The target was an RWD domain-containing protein from Spodoptera, possibly a single domain of it. The site lay where a helix met a strand and neighbouring loops, and the binder was a nanobody, numbered here sequentially along its chain. All structures and binding effects below were predicted by computation, not measured.

Target sequence: METDNLTKQDEEIEALSAIYGDDWAMESDKTRSYSIKILEKEYEVVLYVTMPEDYPSQSPPSYEFSAPWMDRKDKSELHQALDEIYLENIGECVVFQWVEKIREVLQTIKPKKRREVNERTKSKSPPTVSSDTSLKCSY

Starting nanobody: QVQLVESGGGLVQSGDSLRLSCTASGRDDSILSMGWYRQAPGKRRELVADIFSNGKTRYADSVKGRFTISRDNTKDTVYLQMNSLKPEDTAVYYCNALYGFSFDDYWGKGTQVTVSS

Backbone model:
């Protein structure tokens, strides 16, 4: 039995809530479901995760993300990137790495076509989460 | 909608071999891992072996060297070759598939493996 799983989950949740503040939300304590709002440039992705009892030792979290502005190709590539992070980190906590990957993707996405009048007067200053510190579970 | 169909269980004697197979159907997304868990009466379900789409495998310590997992990605089928079976291997064996895109788990109905001494 891995009693360390719940401890690792609680440590990851505590760290994520401290970093993301109001952009972090508990969606359900019973199912251990949470959301993280990730904003870079003018783009927003909301990552939803659910942490099963055997995360991280045997299972990843389940996840979904909401990005209605994103086209199907970019969504598929993001899904594949998150899947790859899990495959490279089997047995470890992955939510921070997923958030960092989403931020990286949002920083590099190019608009397909520019017709937005308001874009000329807007500026967005994304919060910096570019520290080298990443939280990983050890076990 | 997703179906996992197991086969290959049965009653055998200690030292015998069995080969389990499981085929997943009903969803077009990539399968990140397929594998086998087992549950003996009164015990928790435990991982026996799984294989990931990148070729990595995991085995329970109690089966290393005796069991071999393999996967045919063209058929979404996983095989568990179980050699040198022991009475301690007696359990219901469940196929599991983890799909990419949302990481949904699916489970088979299980197949009984009984090893007599």
């Amino acid at each position: 039995m891995e009693t360390d799983n719940l401890t690792k989950q609680d440590e990851e949740i505590e760290a994520l809530s401290a970093i993301y503040g109001d952009d972090w939300a508990m969606e359900s304590d019973k199912t251990r479901s949470y959301s993280i709002k990730i904003l870079e440039k003018e783009y927003e992705v909301v990552l939803y995760v659910t942490m099963p009892e055997d995360y991280p030792s045997q299972s990843p979290p389940s996840y979904e993300f909401s990005a209605p502005w994103m086209d199907r190709k970019d969504k598929s590539e993001l899904h594949q990137a998150l899947d790859e992070i899990y495959l490279e980190n089997i047995g470890e906590c992955v939510v921070f790495q997923w958030v960092e990957k989403i931020r990286e993707v949002l920083q590099t996405i190019k608009p397909k076509k520019r017709r937005e009048v308001n874009e000329r007067t807007k500026s967005k200053s994304p919060p910096t989460v570019s520290s080298d510190t990443s939280l990983k579970c050890s076990y | 909608q997703v179906q996992l169909v197991e086969s290959g269980g049965g009653l055998v004697q200690s030292g015998d071999s069995l080969r389990l197979s499981c085929t997943a159907s009903g969803r077009d997304d990539s399968i990140l891992s397929m594998g086998w868990y087992r549950q003996a009466p009164g015990k928790r379900r435990e991982l026996v072996a799984d294989i990931f789409s990148n070729g990595k495998t995991r085995y329970a310590d109690s089966v290393k060297g005796r069991f071999t997992i393999s996967r045919d990605n063209t058929k979404d089928t996983v095989y568990l070759q179980m050699n040198s079976l022991k009475p301690e291997d007696t359990a219901v064996y469940y196929c599991n598939a983890l799909y990419g895109f949302s990481f949904d788990d699916y489970w088979g109905k299980g197949t009984q493996v009984t090893v007599s001494s």

At the start, the nanobody's CDR3 reached the target's loop residue Pro60, strand residue Tyr63, and helical residues His79, Asp83, Tyr86 and Trp98. CDR2 met the target's Gln58, Tyr86, Leu87 and Ile90, while CDR1 touched Asp83. Every substitution was made in the nanobody.

## Mutant 1

Given alanine in place of Phe101 and leucine in place of Phe103, the mutant was expected to bind far more weakly than the starting design. These CDR3 rings had rested on the target's His79 and among Pro60, Tyr63, Asp83, Tyr86 and Trp98, respectively. No reliable pose emerged, perhaps because too much hydrophobic surface went at once.

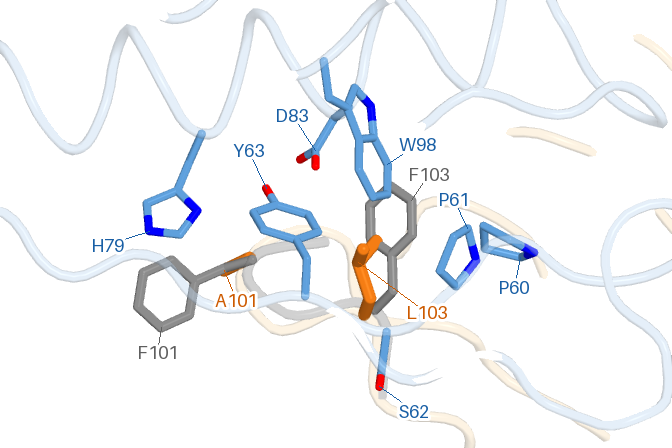
Ala101 and Leu103 are overlaid on the earlier pose near target Tyr63, His79 and Trp98, with old side chains gray, new ones orange and target residues blue. Throughout, dashed lines are the polar contacts of just the one model drawn; the text counts only contacts that most of the models share.

## Mutant 2

With leucine in place of Phe103 and tyrosine in place of Asp105, predicted affinity was higher than the starting design's. Leu103 kept the target's Pro60, Tyr63 and Trp98 but let go of Asp83 and Tyr86, the latter now met by the binder's Leu98. Asp105 had lacked a steady partner, whereas Tyr105 lay against the target's Ser59 and Pro60, a natural surface for a ring. Both substitutions were kept, their separate shares unknown.

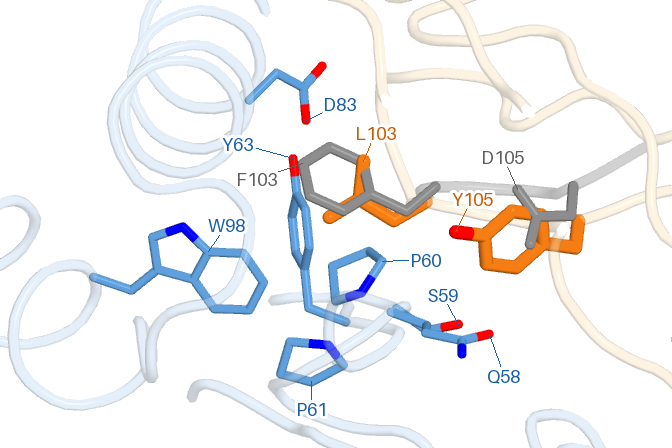
Leu103 and Tyr105 are shown with target Ser59, Pro60, Tyr63 and Trp98.

## Mutant 3

When glutamine went in place of Arg58 and tyrosine in place of Phe101, predicted affinity fell far below that of the best design so far. In CDR2, Arg58 had hydrogen-bonded to the backbone of the target's Ser57 and Gln58; the shorter glutamine only grazed Ile90. Tyr101 kept the target's His79 and Asp83 but lost Ser76. Tyr105 gained a bond to the target's Gln58 backbone, which apparently could not compensate.

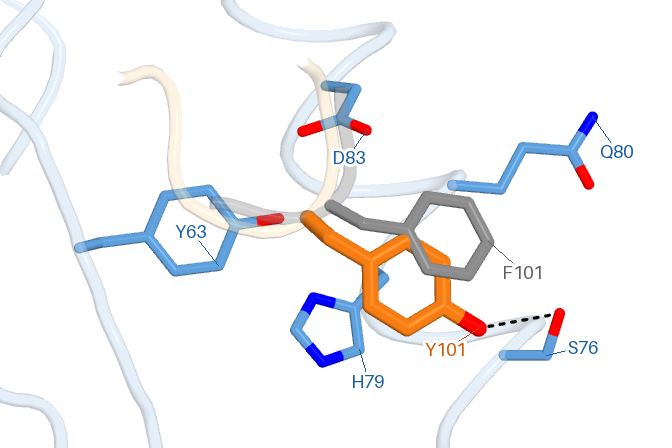
Tyr101 is shown with target Ser76, His79 and Asp83.

## Mutant 4

Given prolines in place of Ser53 and Asn54, the mutant was expected to fall far short of the best design so far. Ser53 had only brushed the target's Leu87, but Asn54 had hydrogen-bonded to its backbone. Proline cannot donate such a bond, and two in a row may have distorted CDR2. The complex could not be modelled with confidence.

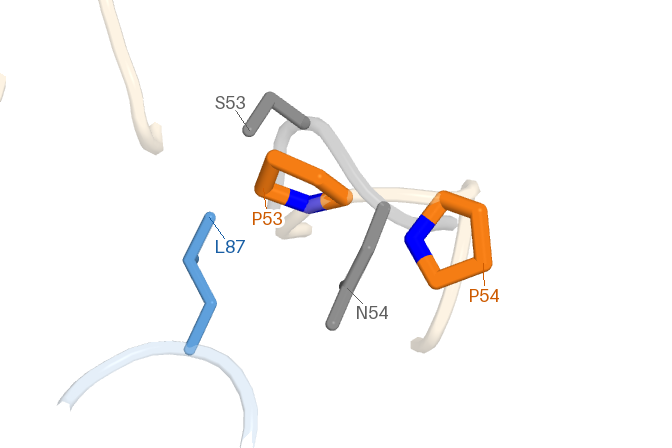
Pro53 and Pro54 are overlaid on the earlier pose beside target Leu87.

## Mutant 5

With glycine in place of Ser102, modelled affinity exceeded that of the best design so far. Glycine preserved the backbone-to-backbone hydrogen bond with the target's Tyr63 and added another bond to that residue. The binder's Leu103 now reached Asp83 and Tyr86, although Phe101 lost its backbone bond to His79. Having no side chain probably let the loop settle closer to the target's strand. This lone substitution was carried forward.

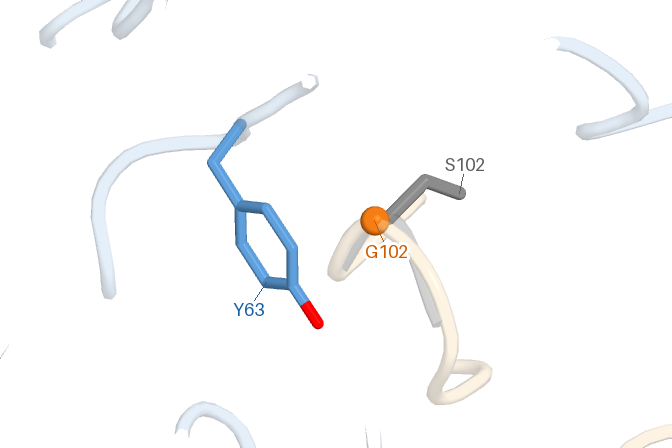
Gly102 is shown beside target Tyr63.

## Mutant 6

Putting tryptophans in place of Arg27 and Asn54 sharply lowered predicted affinity relative to the best design so far. Arg27, in CDR1, had no lasting target contact, while Asn54 had bonded to the backbone of the target's Leu87. A bulky ring may have been a poor replacement for that small amide, but no dependable pose was found to show it.

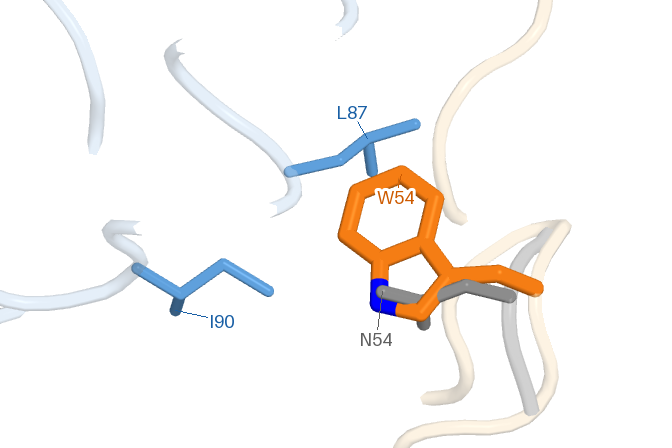
Trp54 is overlaid on the earlier pose near target Leu87 and Ile90.

## Mutant 7

Given valine in place of Arg27 and isoleucine in place of Phe101, the mutant was expected to bind much less well than the best design so far. Arg27 had no steady partner, but Phe101 had covered the target's Ser76, His79 and Gln80 and bonded through its backbone to Asp83. Isoleucine branches near the backbone and may have strained this arrangement, though the pose was too uncertain to tell.

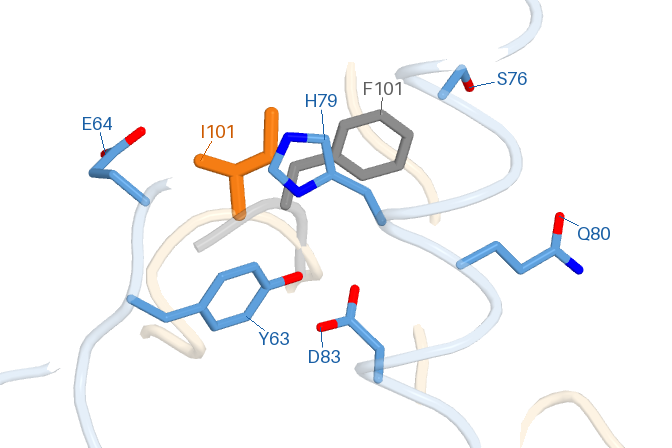
Ile101 is shown with target Ser76, His79, Gln80 and Asp83.

## Mutant 8

With alanine in place of Leu98 and serine in place of Gly102, affinity appeared far lower in the prediction than for the best design so far. Leu98 had bridged the target's Pro60 and Tyr86, a gap alanine was probably too short to span. Serine also undid the favourable change beside Tyr63. The mutant had no convincing placement on the target.

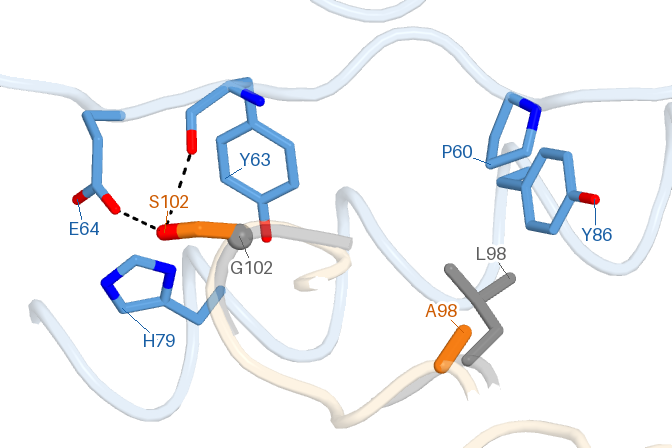
Ala98 and Ser102 are shown with target Pro60, Tyr63 and Tyr86.

## Mutant 9

When isoleucine went in place of Leu32 and leucine in place of Asn54, predicted affinity fell below that of the best design so far. In CDR1, Ile32 kept the target's Leu87 and traded Asp83 for Tyr86. The nonpolar Leu54 could not reproduce asparagine's hydrogen bond to the Leu87 backbone and found no steady contact. Farther away, Arg58 stopped packing against the target's Gln58, and Tyr105 lost a hydrogen bond to Ser59.

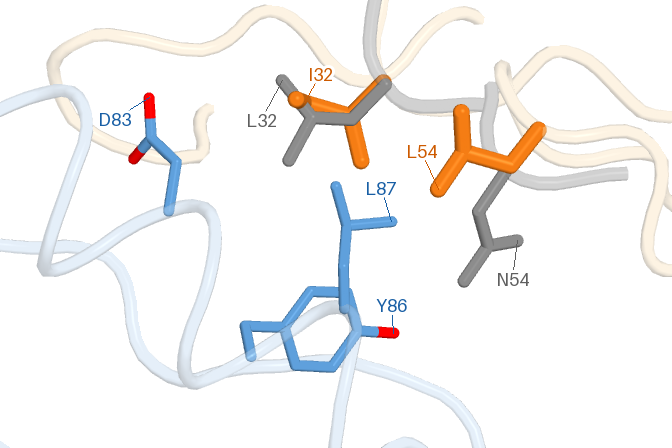
Ile32 and Leu54 are shown with target Asp83, Tyr86 and Leu87.

## Mutant 10

Given aspartate in place of Phe52 and asparagine in place of Arg58, the mutant was expected to trail the best design so far by a wide margin. Phe52 had covered the target's Tyr86, Leu87 and Ile90, a hydrophobic patch ill suited to a charge. Asparagine probably lacked arginine's reach to the backbone of Ser57 and Gln58. No trustworthy pose resulted.

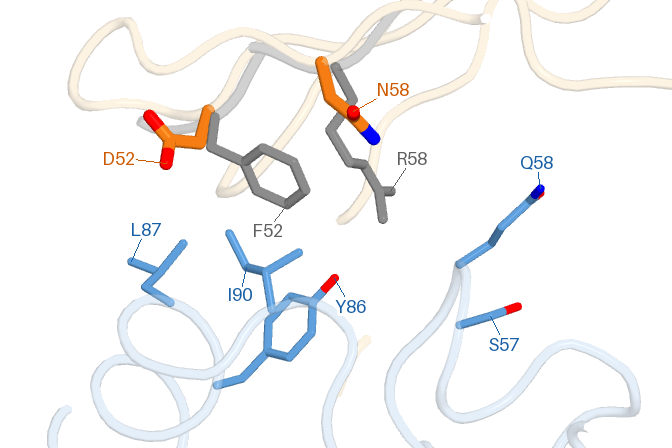
Asp52 and Asn58 are overlaid on the earlier pose near target Gln58, Tyr86, Leu87 and Ile90.

## Mutant 11

With leucine in place of Phe101 and serine in place of Gly102, computed affinity was much lower than for the best design so far. Leu101 held the target's His79 and Asp83 but lost Ser76 and Gln80, and Ser102 kept only the backbone-to-backbone bond with Tyr63. The binder's Leu98 and Leu103 both left Tyr86, and Leu103 also left Asp83, suggesting a less snug CDR3.

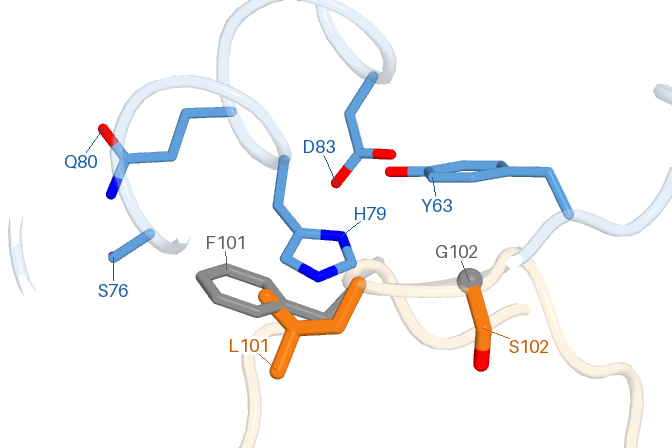
Leu101 and Ser102 are shown with target Tyr63, His79 and Asp83.

## Mutant 12

Putting isoleucine in place of Phe52 and arginine in place of Phe101 dropped predicted affinity far below that of the best design so far. Ile52 still touched the target's Leu87 and Ile90 but missed Tyr86, hinting that this patch needed a broad ring. Arg101 retained His79 and the backbone bond to Asp83 while losing Ser76 and Gln80. Either substitution could have been responsible.

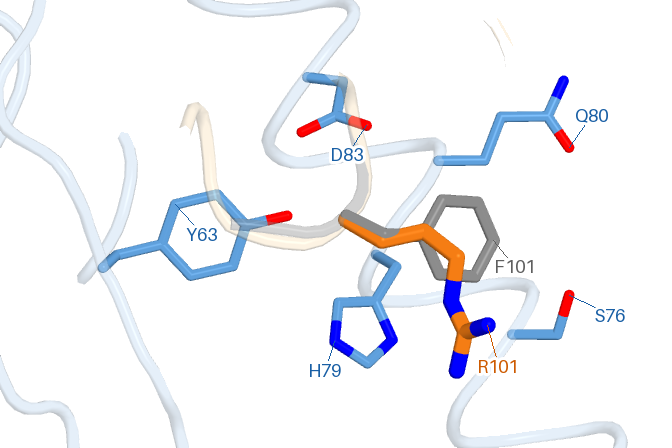
Arg101 is shown with target Ser76, His79, Gln80 and Asp83.

## Mutant 13

Given arginine in place of Phe101 and serine in place of Gly102, the mutant was expected to bind far less tightly than the best design so far. The backbone of Arg101 bonded to the target's Tyr63, His79 and Asp83, but packing on Ser76 and Gln80 disappeared. Ser102 lacked glycine's extra bond to Tyr63, and Leu103 again withdrew from Asp83 and Tyr86. The new hydrogen bonds seemingly did not offset looser packing.

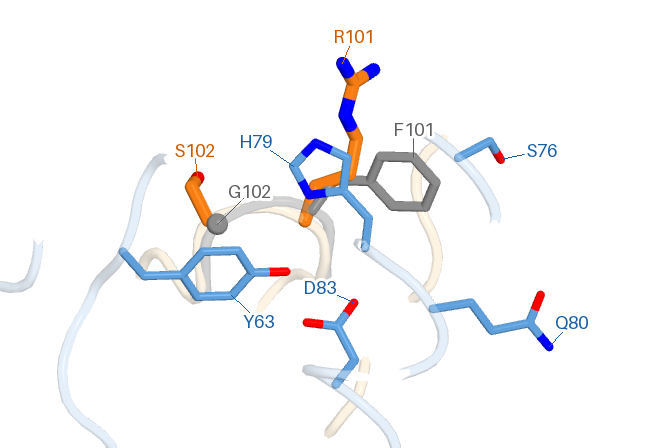
Arg101 and Ser102 are shown with target Tyr63, His79 and Asp83.

## Mutant 14

With lysine in place of Arg27 and alanine in place of Phe101, predicted affinity was higher than for the best design so far. Neither residue at position 27 held the target steadily. Ala101 kept the target's His79 and the backbone bond to Asp83 but gave up Ser76 and Gln80, while Leu103 lost Asp83. These contacts did not explain the gain. Both substitutions were kept, and unlike in mutant 1, Ala101 now had Lys27, Gly102 and Tyr105 for company.

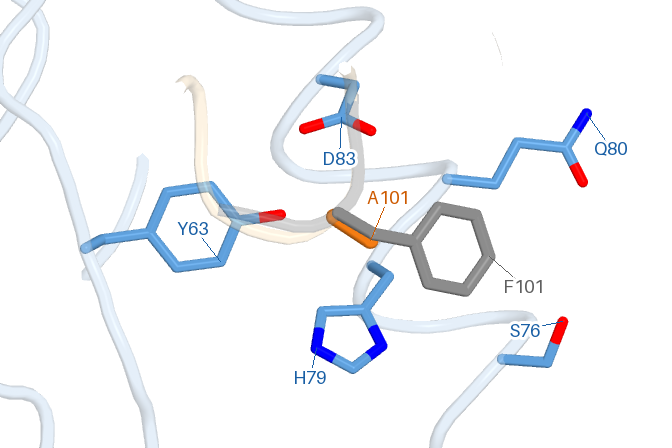
Ala101 is shown with target Ser76, His79, Gln80 and Asp83.

## Mutant 15

When proline went in place of Gly102 and phenylalanine in place of Leu103, predicted affinity fell steeply from that of the best design so far. Proline, which has no backbone NH, lost the bonds to the target's Tyr63 and leaned on Glu64 instead. Phe103 added Asp83 to leucine's contacts, but the binder's Leu98 lost Pro60 and Tyr86, and Tyr105 stopped packing on Ser59. Breaking the strand pairing probably unseated the loop.

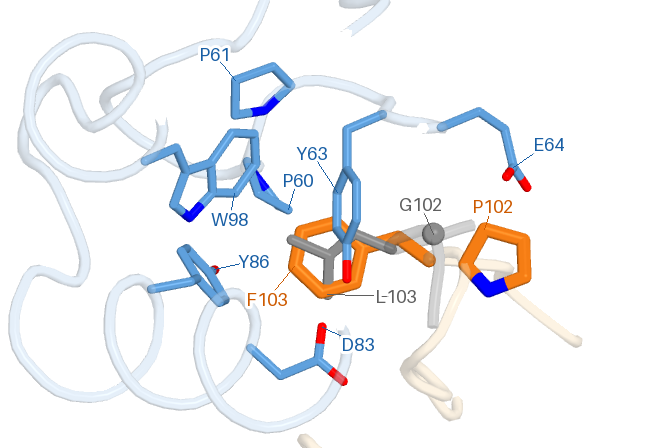
Pro102 and Phe103 are shown with target Pro60, Tyr63, Glu64 and Trp98.

## Mutant 16

Given threonine in place of Tyr105, the mutant was expected to bind about as well as the best design so far. Tyrosine had hydrogen-bonded to the target's Ser59 and packed on Ser59 and Pro60; threonine made no steady contact. Asn54 also lost its bond to the target's Leu87. These contacts therefore seemed dispensable here, though tyrosine was retained.

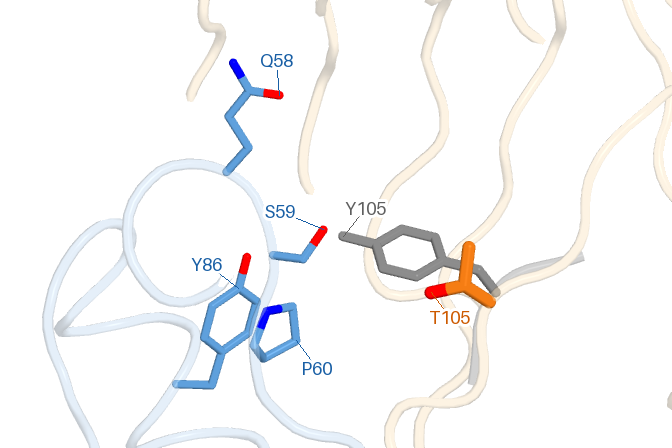
Thr105 is shown with target Ser59 and Pro60.

## Mutant 17

With valine in place of Arg58 and alanine in place of Gly102, modelled affinity was far below that of the best design so far. Short, nonpolar valine lost arginine's hold on the target's Ser57 and Gln58. Ala102 kept only the backbone-to-backbone bond with Tyr63, while Leu103 left Tyr86 and Tyr105 lost its bond to Ser59. Even a methyl group at 102 may have been too much.

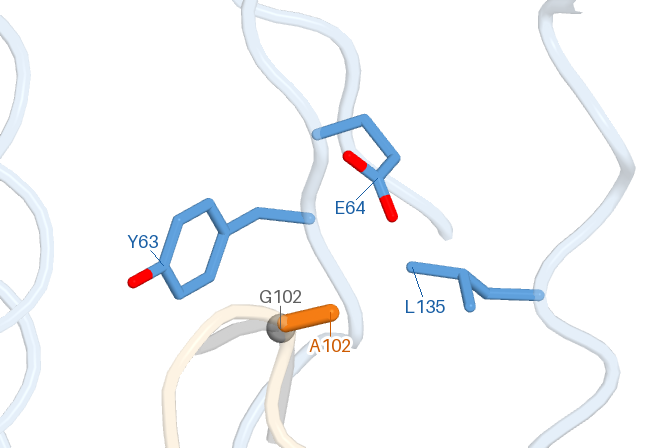
Ala102 is shown with target Tyr63 and Glu64.

## Mutant 18

Putting phenylalanine in place of Leu98 and threonine in place of Leu103 greatly reduced predicted affinity relative to the best design so far. Both leucines had touched the target's Pro60 and Tyr86, and Leu103 also Tyr63 and Trp98. Phenylalanine may have crowded this hydrophobic cluster while polar threonine underfilled it, but no clear pose was obtained.

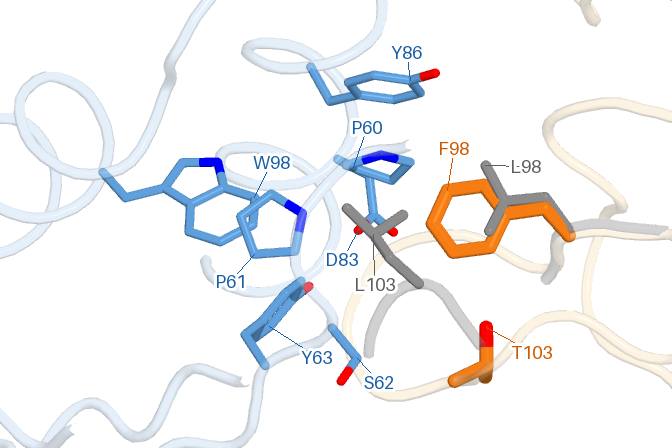
Phe98 and Thr103 are overlaid on the earlier pose near target Pro60, Tyr63, Tyr86 and Trp98.

## What the target preferred

The best design overall was mutant 14, carrying Lys27, Ala101, Gly102, Leu103 and Tyr105. It had a confidently modelled interface and was predicted to bind far better than the starting nanobody.

Final sequence: QVQLVESGGGLVQSGDSLRLSCTASGKDDSILSMGWYRQAPGKRRELVADIFSNGKTRYADSVKGRFTISRDNTKDTVYLQMNSLKPEDTAVYYCNALYGAGLDYYWGKGTQVTVSS

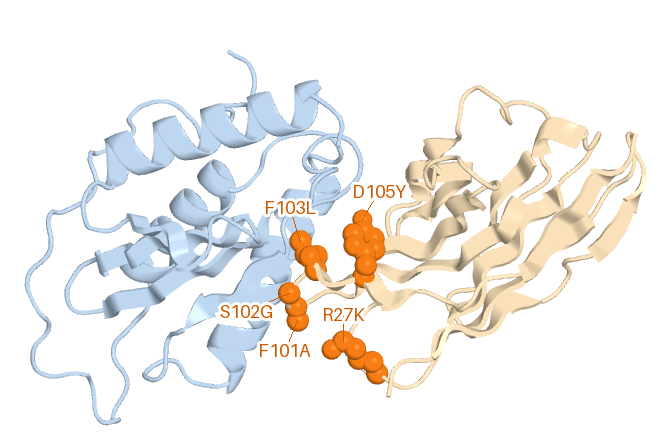
The final complex is shown with the target pale blue, the binder pale orange and side chains that differ from the start as orange spheres.

The predictions favoured a CDR3 paired closely with the target's Tyr63 through glycine at 102, the only gain traced to a single substitution. They favoured leucines at binder positions 98 and 103 against the hydrophobic surface of Pro60, Tyr63, Tyr86 and Trp98. Alanine sufficed at 101 in the final setting, with its backbone bonded to Asp83, and position 105 accepted tyrosine or threonine.

In CDR2, the predictions favoured an aromatic ring at 52 over the target's Tyr86, Leu87 and Ile90, and a long hydrogen-bond donor at 58 for the Ser57 and Gln58 backbone. Asparagine remained the safest choice at 54, although its bond to Leu87 seemed expendable. They argued against side chains at 102, prolines at 53 and 54, a charge at 52, shorter residues at 58, and resizing Leu98. Apart from the comparison of serine with glycine at 102, these warnings rested on paired substitutions, so individual blame remained an inference.